Target, a transcription elongation factor (possibly a single domain of it) from a Candidatus Bathyarchaeota archaeon: MGRRKKQVTKYIRRALPELFLCPRCGKNTVKASINKAESKATVICSNCSLRTSFAATRNLMSVDAYCTFIDQYYTHGSQEEEEIA

Starting design, a 92-residue minibinder: GPSLVEAFKRAWEENPRRGQSLFVSTVVVELGPEFGDAAREYARRAWILMDEEIDRGASADTVVEKLYAEADEFAREGHPRFADRLRRLMNS

The site combined a target loop, including Glu18 to Leu21, with Met61 and the helix after it. That helix offered nonpolar surface at Val63, Tyr66, Cys67, Ile70 and Tyr74, alongside the acidic Asp64 and Asp71. The binder met the site with its second and third helices. All structures and binding outcomes described here came from a structure prediction model and were not measured.

## Trial 1: Ala43→Val

Ala43→Val, in the binder's third helix, left predicted affinity about the same. Alanine only grazed target Val63 and Cys67, and valine did likewise. There appeared to be room for a small branched side chain but no benefit from it, so the starting sequence remained the working design.

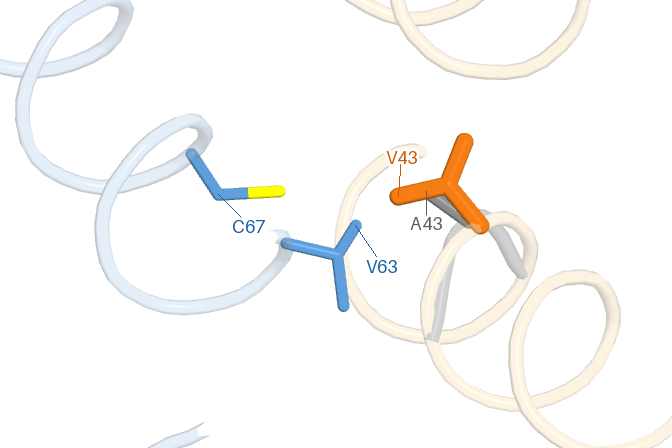
Ala43→Val with target Val63 and Cys67, showing the old side chain in gray, the new one in orange and target residues in blue. Here and below, any dashes link polar atoms that lie close in one sampled model; the text follows the consensus of the predictions, so the two can differ.

## Trial 2: Arg17→Leu

With Arg17→Leu, in the second helix, the modelled interaction was essentially unchanged. Arginine had brushed target Glu18, whereas leucine rested against target Arg13. One peripheral contact seemed about as useful as the other, and arginine stayed.

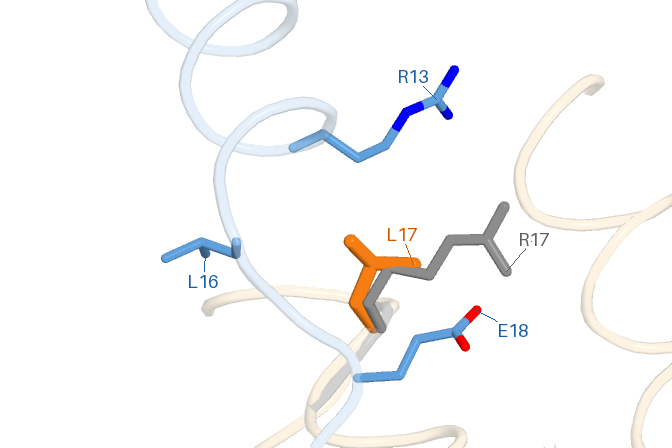
Arg17→Leu with target Arg13, Leu16 and Glu18.

## Trial 3: His79→Asn

The binder loop replacement His79→Asn was predicted neither to stabilize nor to destabilize the complex. Neither side chain made lasting contact with the target, which probably explained the indifference. Histidine was retained.

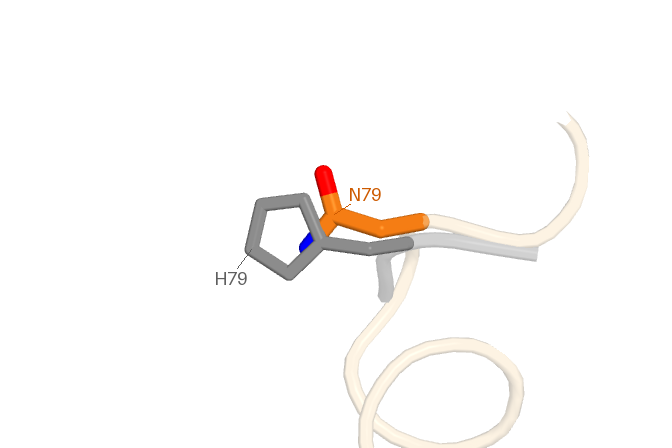
His79→Asn, with no target residue near enough to be drawn.

## Trial 4: Ala43→Trp

Ala43→Trp was predicted to destabilize the complex severely. Alanine had sat just within reach of target Val63 and Cys67, but with tryptophan the binder could not be placed reliably. The large indole may have been too bulky for the gap, although there were no dependable contacts to confirm this.

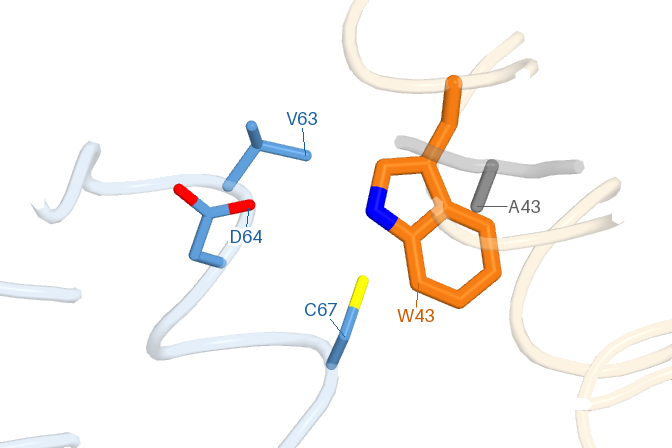
Ala43→Trp with target Val63, Asp64 and Cys67.

## Trial 5: Val28→Arg

Predicted affinity was lower with Val28→Arg, in the second helix. Valine had nestled against target Tyr66, Cys67 and Ile70. Arginine kept those partners and added a hydrogen bond to the Cys67 backbone and a salt bridge to target Asp71. Elsewhere, binder Val29 gained packing against target Pro23, and binder Arg44 against target Asp64. The cost of burying a charge in a nonpolar patch plausibly outweighed these additions, and valine was kept.

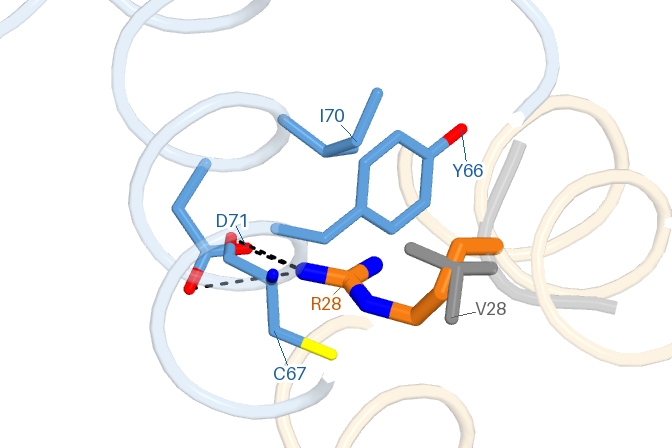
Val28→Arg with target Tyr66, Cys67, Ile70 and Asp71.

## Trial 6: Ala43→Phe

Ala43→Phe made the modelled interaction much weaker. In place of alanine's faint contacts with target Val63 and Cys67, the ring pressed against Cys67, while binder Arg44 lost its packing with target Met61. A rigid aromatic group probably wedged the third helix out of its best fit.

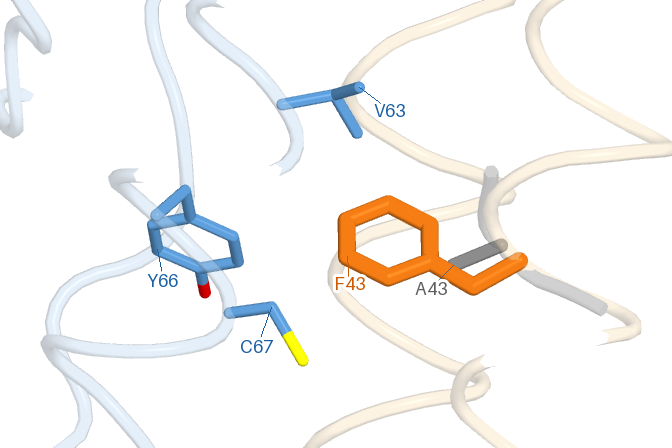
Ala43→Phe with target Val63, Tyr66 and Cys67.

## Trial 7: Val24→Met

In the second helix, Val24→Met was predicted to destabilize the complex. Valine had skimmed target Phe20 and Val63, and methionine lay more firmly on Val63. Binder Arg40 gained hydrogen bonds to target Thr68 and the Asp64 backbone but lost its salt bridge to Asp71. Binder Ser21 and Val29 also lost their packing with target Phe20 and Leu21, respectively. The longer side chain seemed to improve its own contact at its neighbours' expense, and it was not adopted.

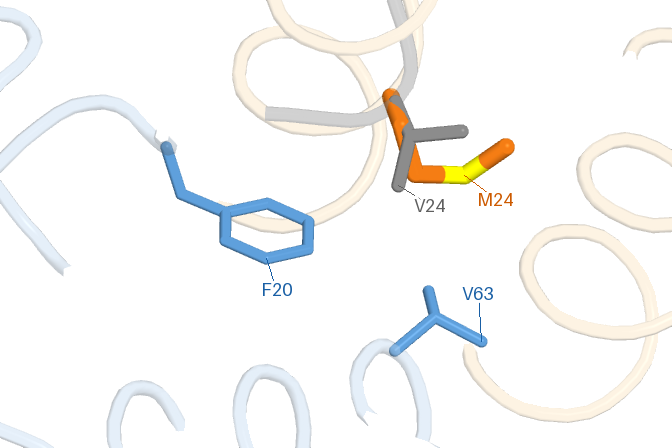
Val24→Met with target Phe20 and Val63.

## Trial 8: Ala43→Glu

With Ala43→Glu, predicted affinity was far lower. No trustworthy arrangement of the complex emerged, so the new contacts could not be read. Given alanine's place beside target Val63 and Cys67, a likely cause was a larger, charged group confined against nonpolar surface.

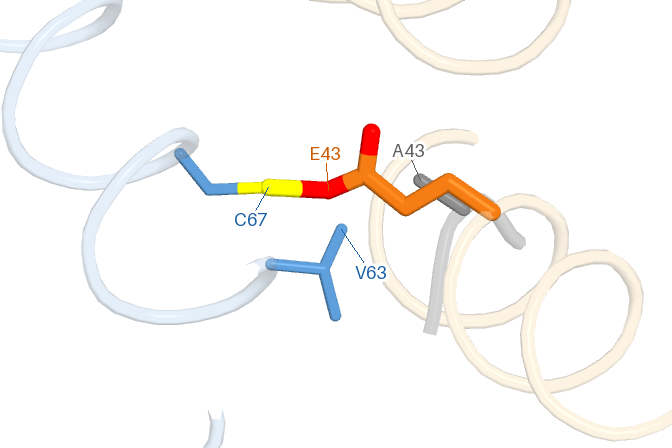
Ala43→Glu with target Val63 and Cys67.

## Trial 9: Pro33→Met

Pro33→Met, in the second helix, made no appreciable difference to the modelled interaction. Both residues leaned on target Tyr74. The aromatic ring appeared to accept either nonpolar partner, and proline remained.

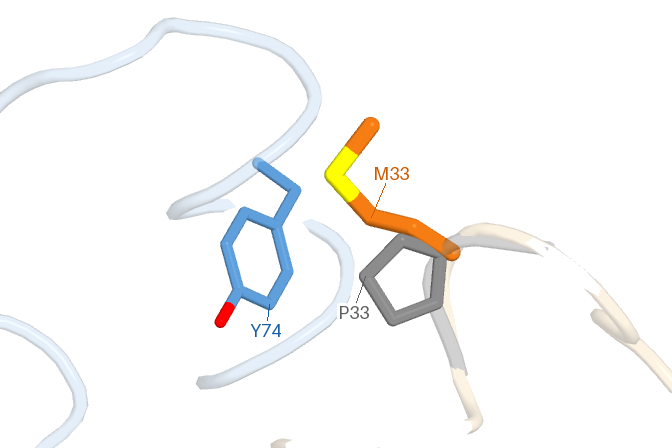
Pro33→Met with target Tyr74.

## Trial 10: Arg40→Ile

Arg40→Ile, in the third helix, weakened the modelled interaction. Arginine had lain against target Cys67 while forming a salt bridge with Asp71, and isoleucine preserved only the Cys67 contact. The binder also shifted: its Val29 reached target Pro23, but its Val28 and Arg44 lost their packing with target Cys67 and Met61, respectively. Arginine's charged tip may therefore have helped to hold the helices in register.

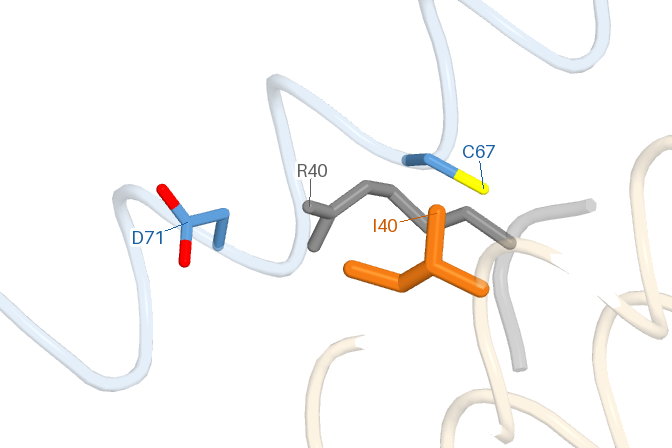
Arg40→Ile with target Cys67 and Asp71.

## Trial 11: Leu22→Met

Predicted affinity held roughly steady with Leu22→Met, in the second helix. Leucine had no persistent target contact, and methionine only just reached target Leu19. So marginal a contact apparently added little, and leucine stayed.

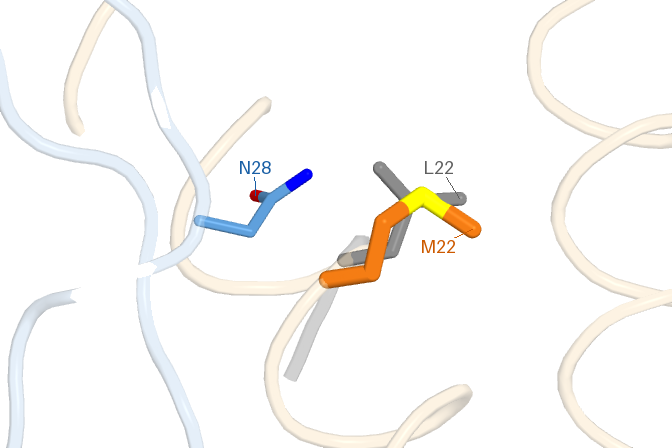
Leu22→Met with target Asn28.

## Trial 12: Ala43→Met

Ala43→Met lowered predicted affinity. Like alanine, methionine made only glancing contact with target Val63 and Cys67. Binder Val24 gained packing against Val63, and binder Arg40 gained hydrogen bonds to target Thr68 and the Asp64 backbone, so the contacts did not explain the decline. Crowding would fit the whole series: valine was tolerated, the longer but flexible methionine was unfavourable, and aromatic or charged groups were much more so. Alanine was retained.

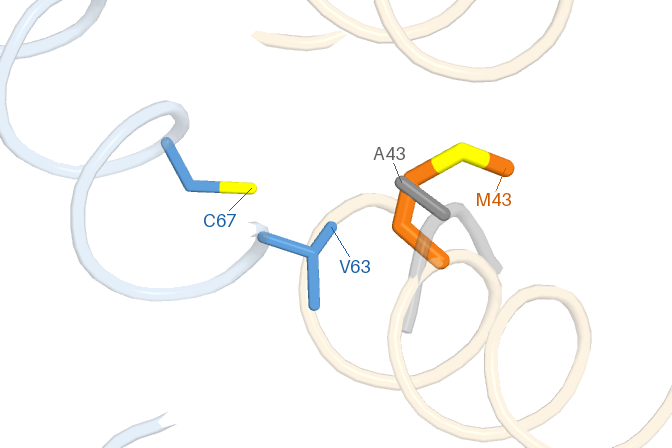
Ala43→Met with target Val63 and Cys67.

## Trial 13: Ser25→Glu

Ser25→Glu, in the second helix, was predicted to destabilize the complex greatly. Serine had fitted among target Phe20, Leu21 and Tyr66 and hydrogen-bonded to the Leu21 backbone. Glutamate lost that bond and kept only slight contact with Leu21 and Tyr66, and the binder moved on the target. This snug spot probably could not accommodate the added length and charge, so serine remained.

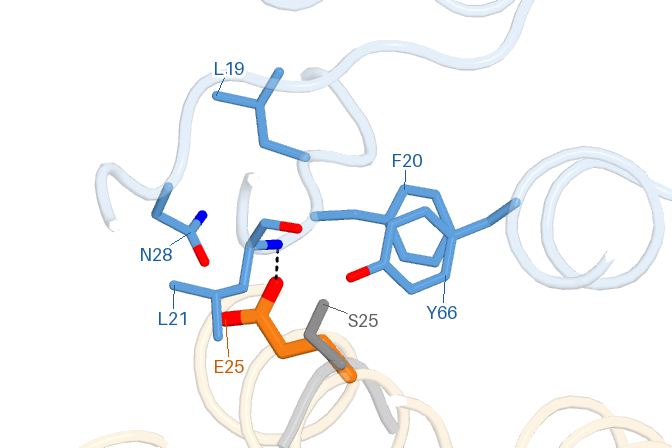
Ser25→Glu with target Leu19, Phe20, Leu21, Asn28 and Tyr66.

## Trial 14: Ser21→Thr

Ser21→Thr, in the second helix, made the modelled interaction stronger. Serine had hydrogen-bonded to the backbone of target Leu19 and rested on Phe20. Threonine kept both contacts and extended the packing to Glu18 and Leu19, although binder Ser25 no longer packed against Phe20. The extra methyl group likely filled space along the loop while the hydroxyl preserved the bond. This replacement entered the working design.

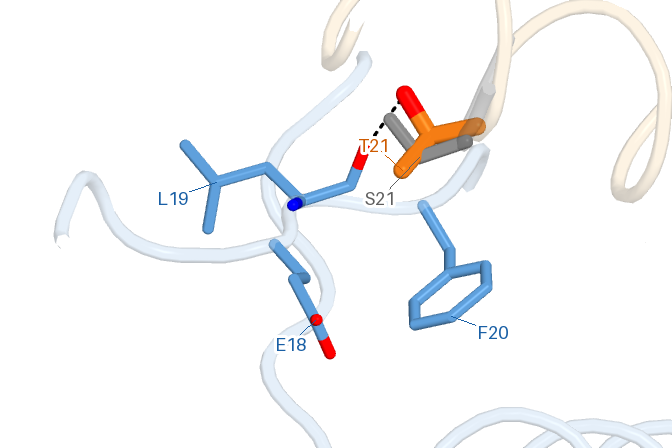
Ser21→Thr with target Glu18, Leu19 and Phe20.

## Trial 15: Arg40→Leu

On the working design carrying Thr21, Arg40→Leu gave much lower predicted affinity. Here arginine had hydrogen-bonded to target Thr68 and the Asp64 backbone, paired with Asp71 and lain against Cys67. Leucine kept only the last of these, and binder Val28 lost its own packing with Cys67. As with isoleucine, a nonpolar side chain seemed able to replace arginine's stem but not its polar head. Arginine stayed.

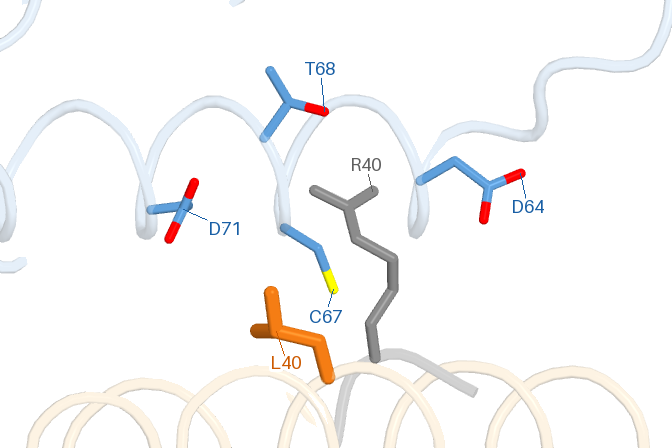
Arg40→Leu with target Asp64, Cys67, Thr68 and Asp71.

## Trial 16: Arg17→Gln

Arg17→Gln left the predicted stability of the complex about where it was. In the working design, arginine formed a salt bridge with target Glu18, whereas glutamine merely brushed target Arg14, Leu16 and Glu18. Together with the leucine trial, this suggested that the charge here contributed little. Glutamine was not carried forward.

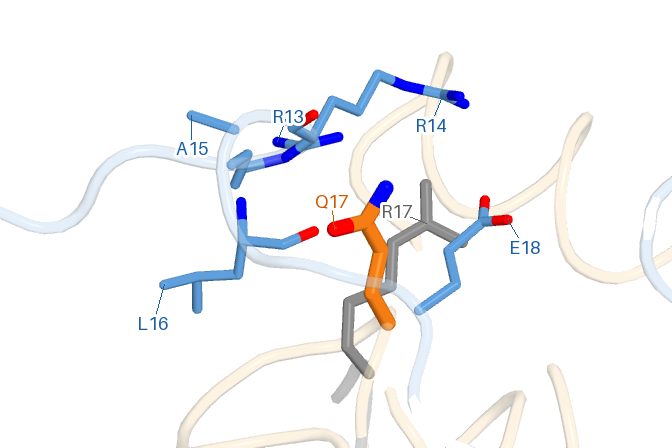
Arg17→Gln with target Arg13, Arg14, Ala15, Leu16 and Glu18.

## Trial 17: Gly32→Met

Gly32→Met, in the second helix, was predicted to stabilize the complex. Glycine had made no consistent target contact, while methionine stretched across target Cys67, Ile70 and Asp71. It probably filled an empty space and enlarged the nonpolar patch around binder Val28, and its greater preference for helices may also have helped. It joined Thr21 in the working design.

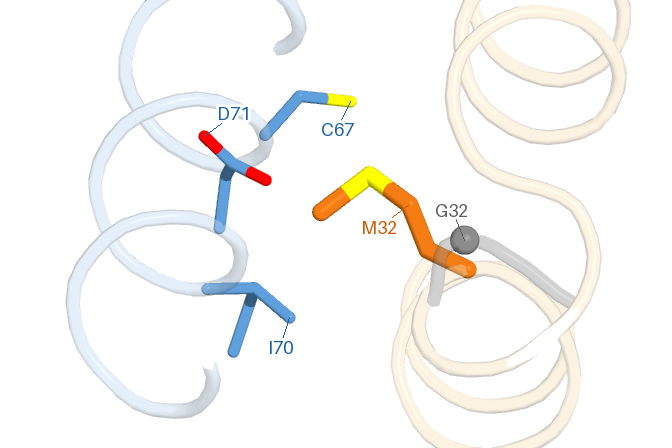
Gly32→Met with target Cys67, Ile70 and Asp71.

## The resulting design

The best design overall carried Ser21→Thr/Gly32→Met: GPSLVEAFKRAWEENPRRGQTLFVSTVVVELMPEFGDAAREYARRAWILMDEEIDRGASADTVVEKLYAEADEFAREGHPRFADRLRRLMNS

Its predicted affinity was far higher than that of the starting design, and its interface was modelled with confidence. Binder Arg40 kept its hydrogen bonds to target Thr68 and the Asp64 backbone but no longer showed the Asp71 salt bridge, which suggested that this pairing was not essential. Binder Ile54 and Asp55, both unchanged, engaged target Arg13, the former through packing and a backbone hydrogen bond and the latter through a salt bridge.

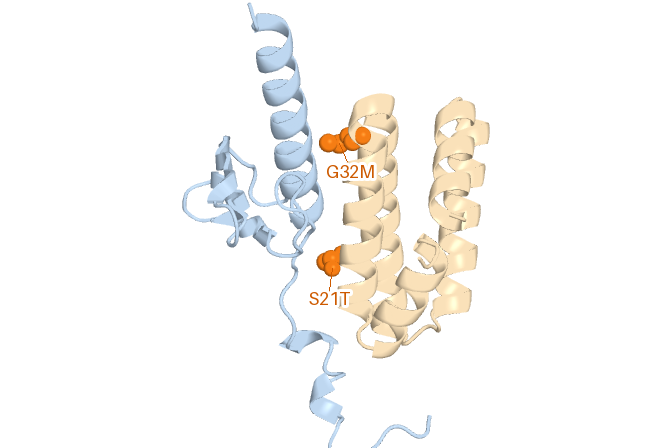
The whole final complex, with the target in pale blue, the binder in pale orange and the side chains from Ser21→Thr/Gly32→Met as orange spheres.

## What the target wants from a binder

Along the target loop, the predictions favoured small hydroxyl side chains that bonded to its backbone: threonine at binder position 21 and serine at 25. Over target Cys67 and Ile70, they favoured nonpolar residues, with valine at 28 and methionine at 32. Position 40 did best with arginine, which supplied both packing and polar bonds. Binder Val29, Arg44, Trp47 and Ile48 also lined the interface, but their preferences went untested.

The predictions argued against long, aromatic or acidic side chains at binder position 43, where only alanine and valine were tolerated among those tried. They also disfavoured methionine at 24, glutamate at 25, arginine at 28, and leucine or isoleucine at 40. The replacements tried at 17, 22, 33 and 79 mattered little.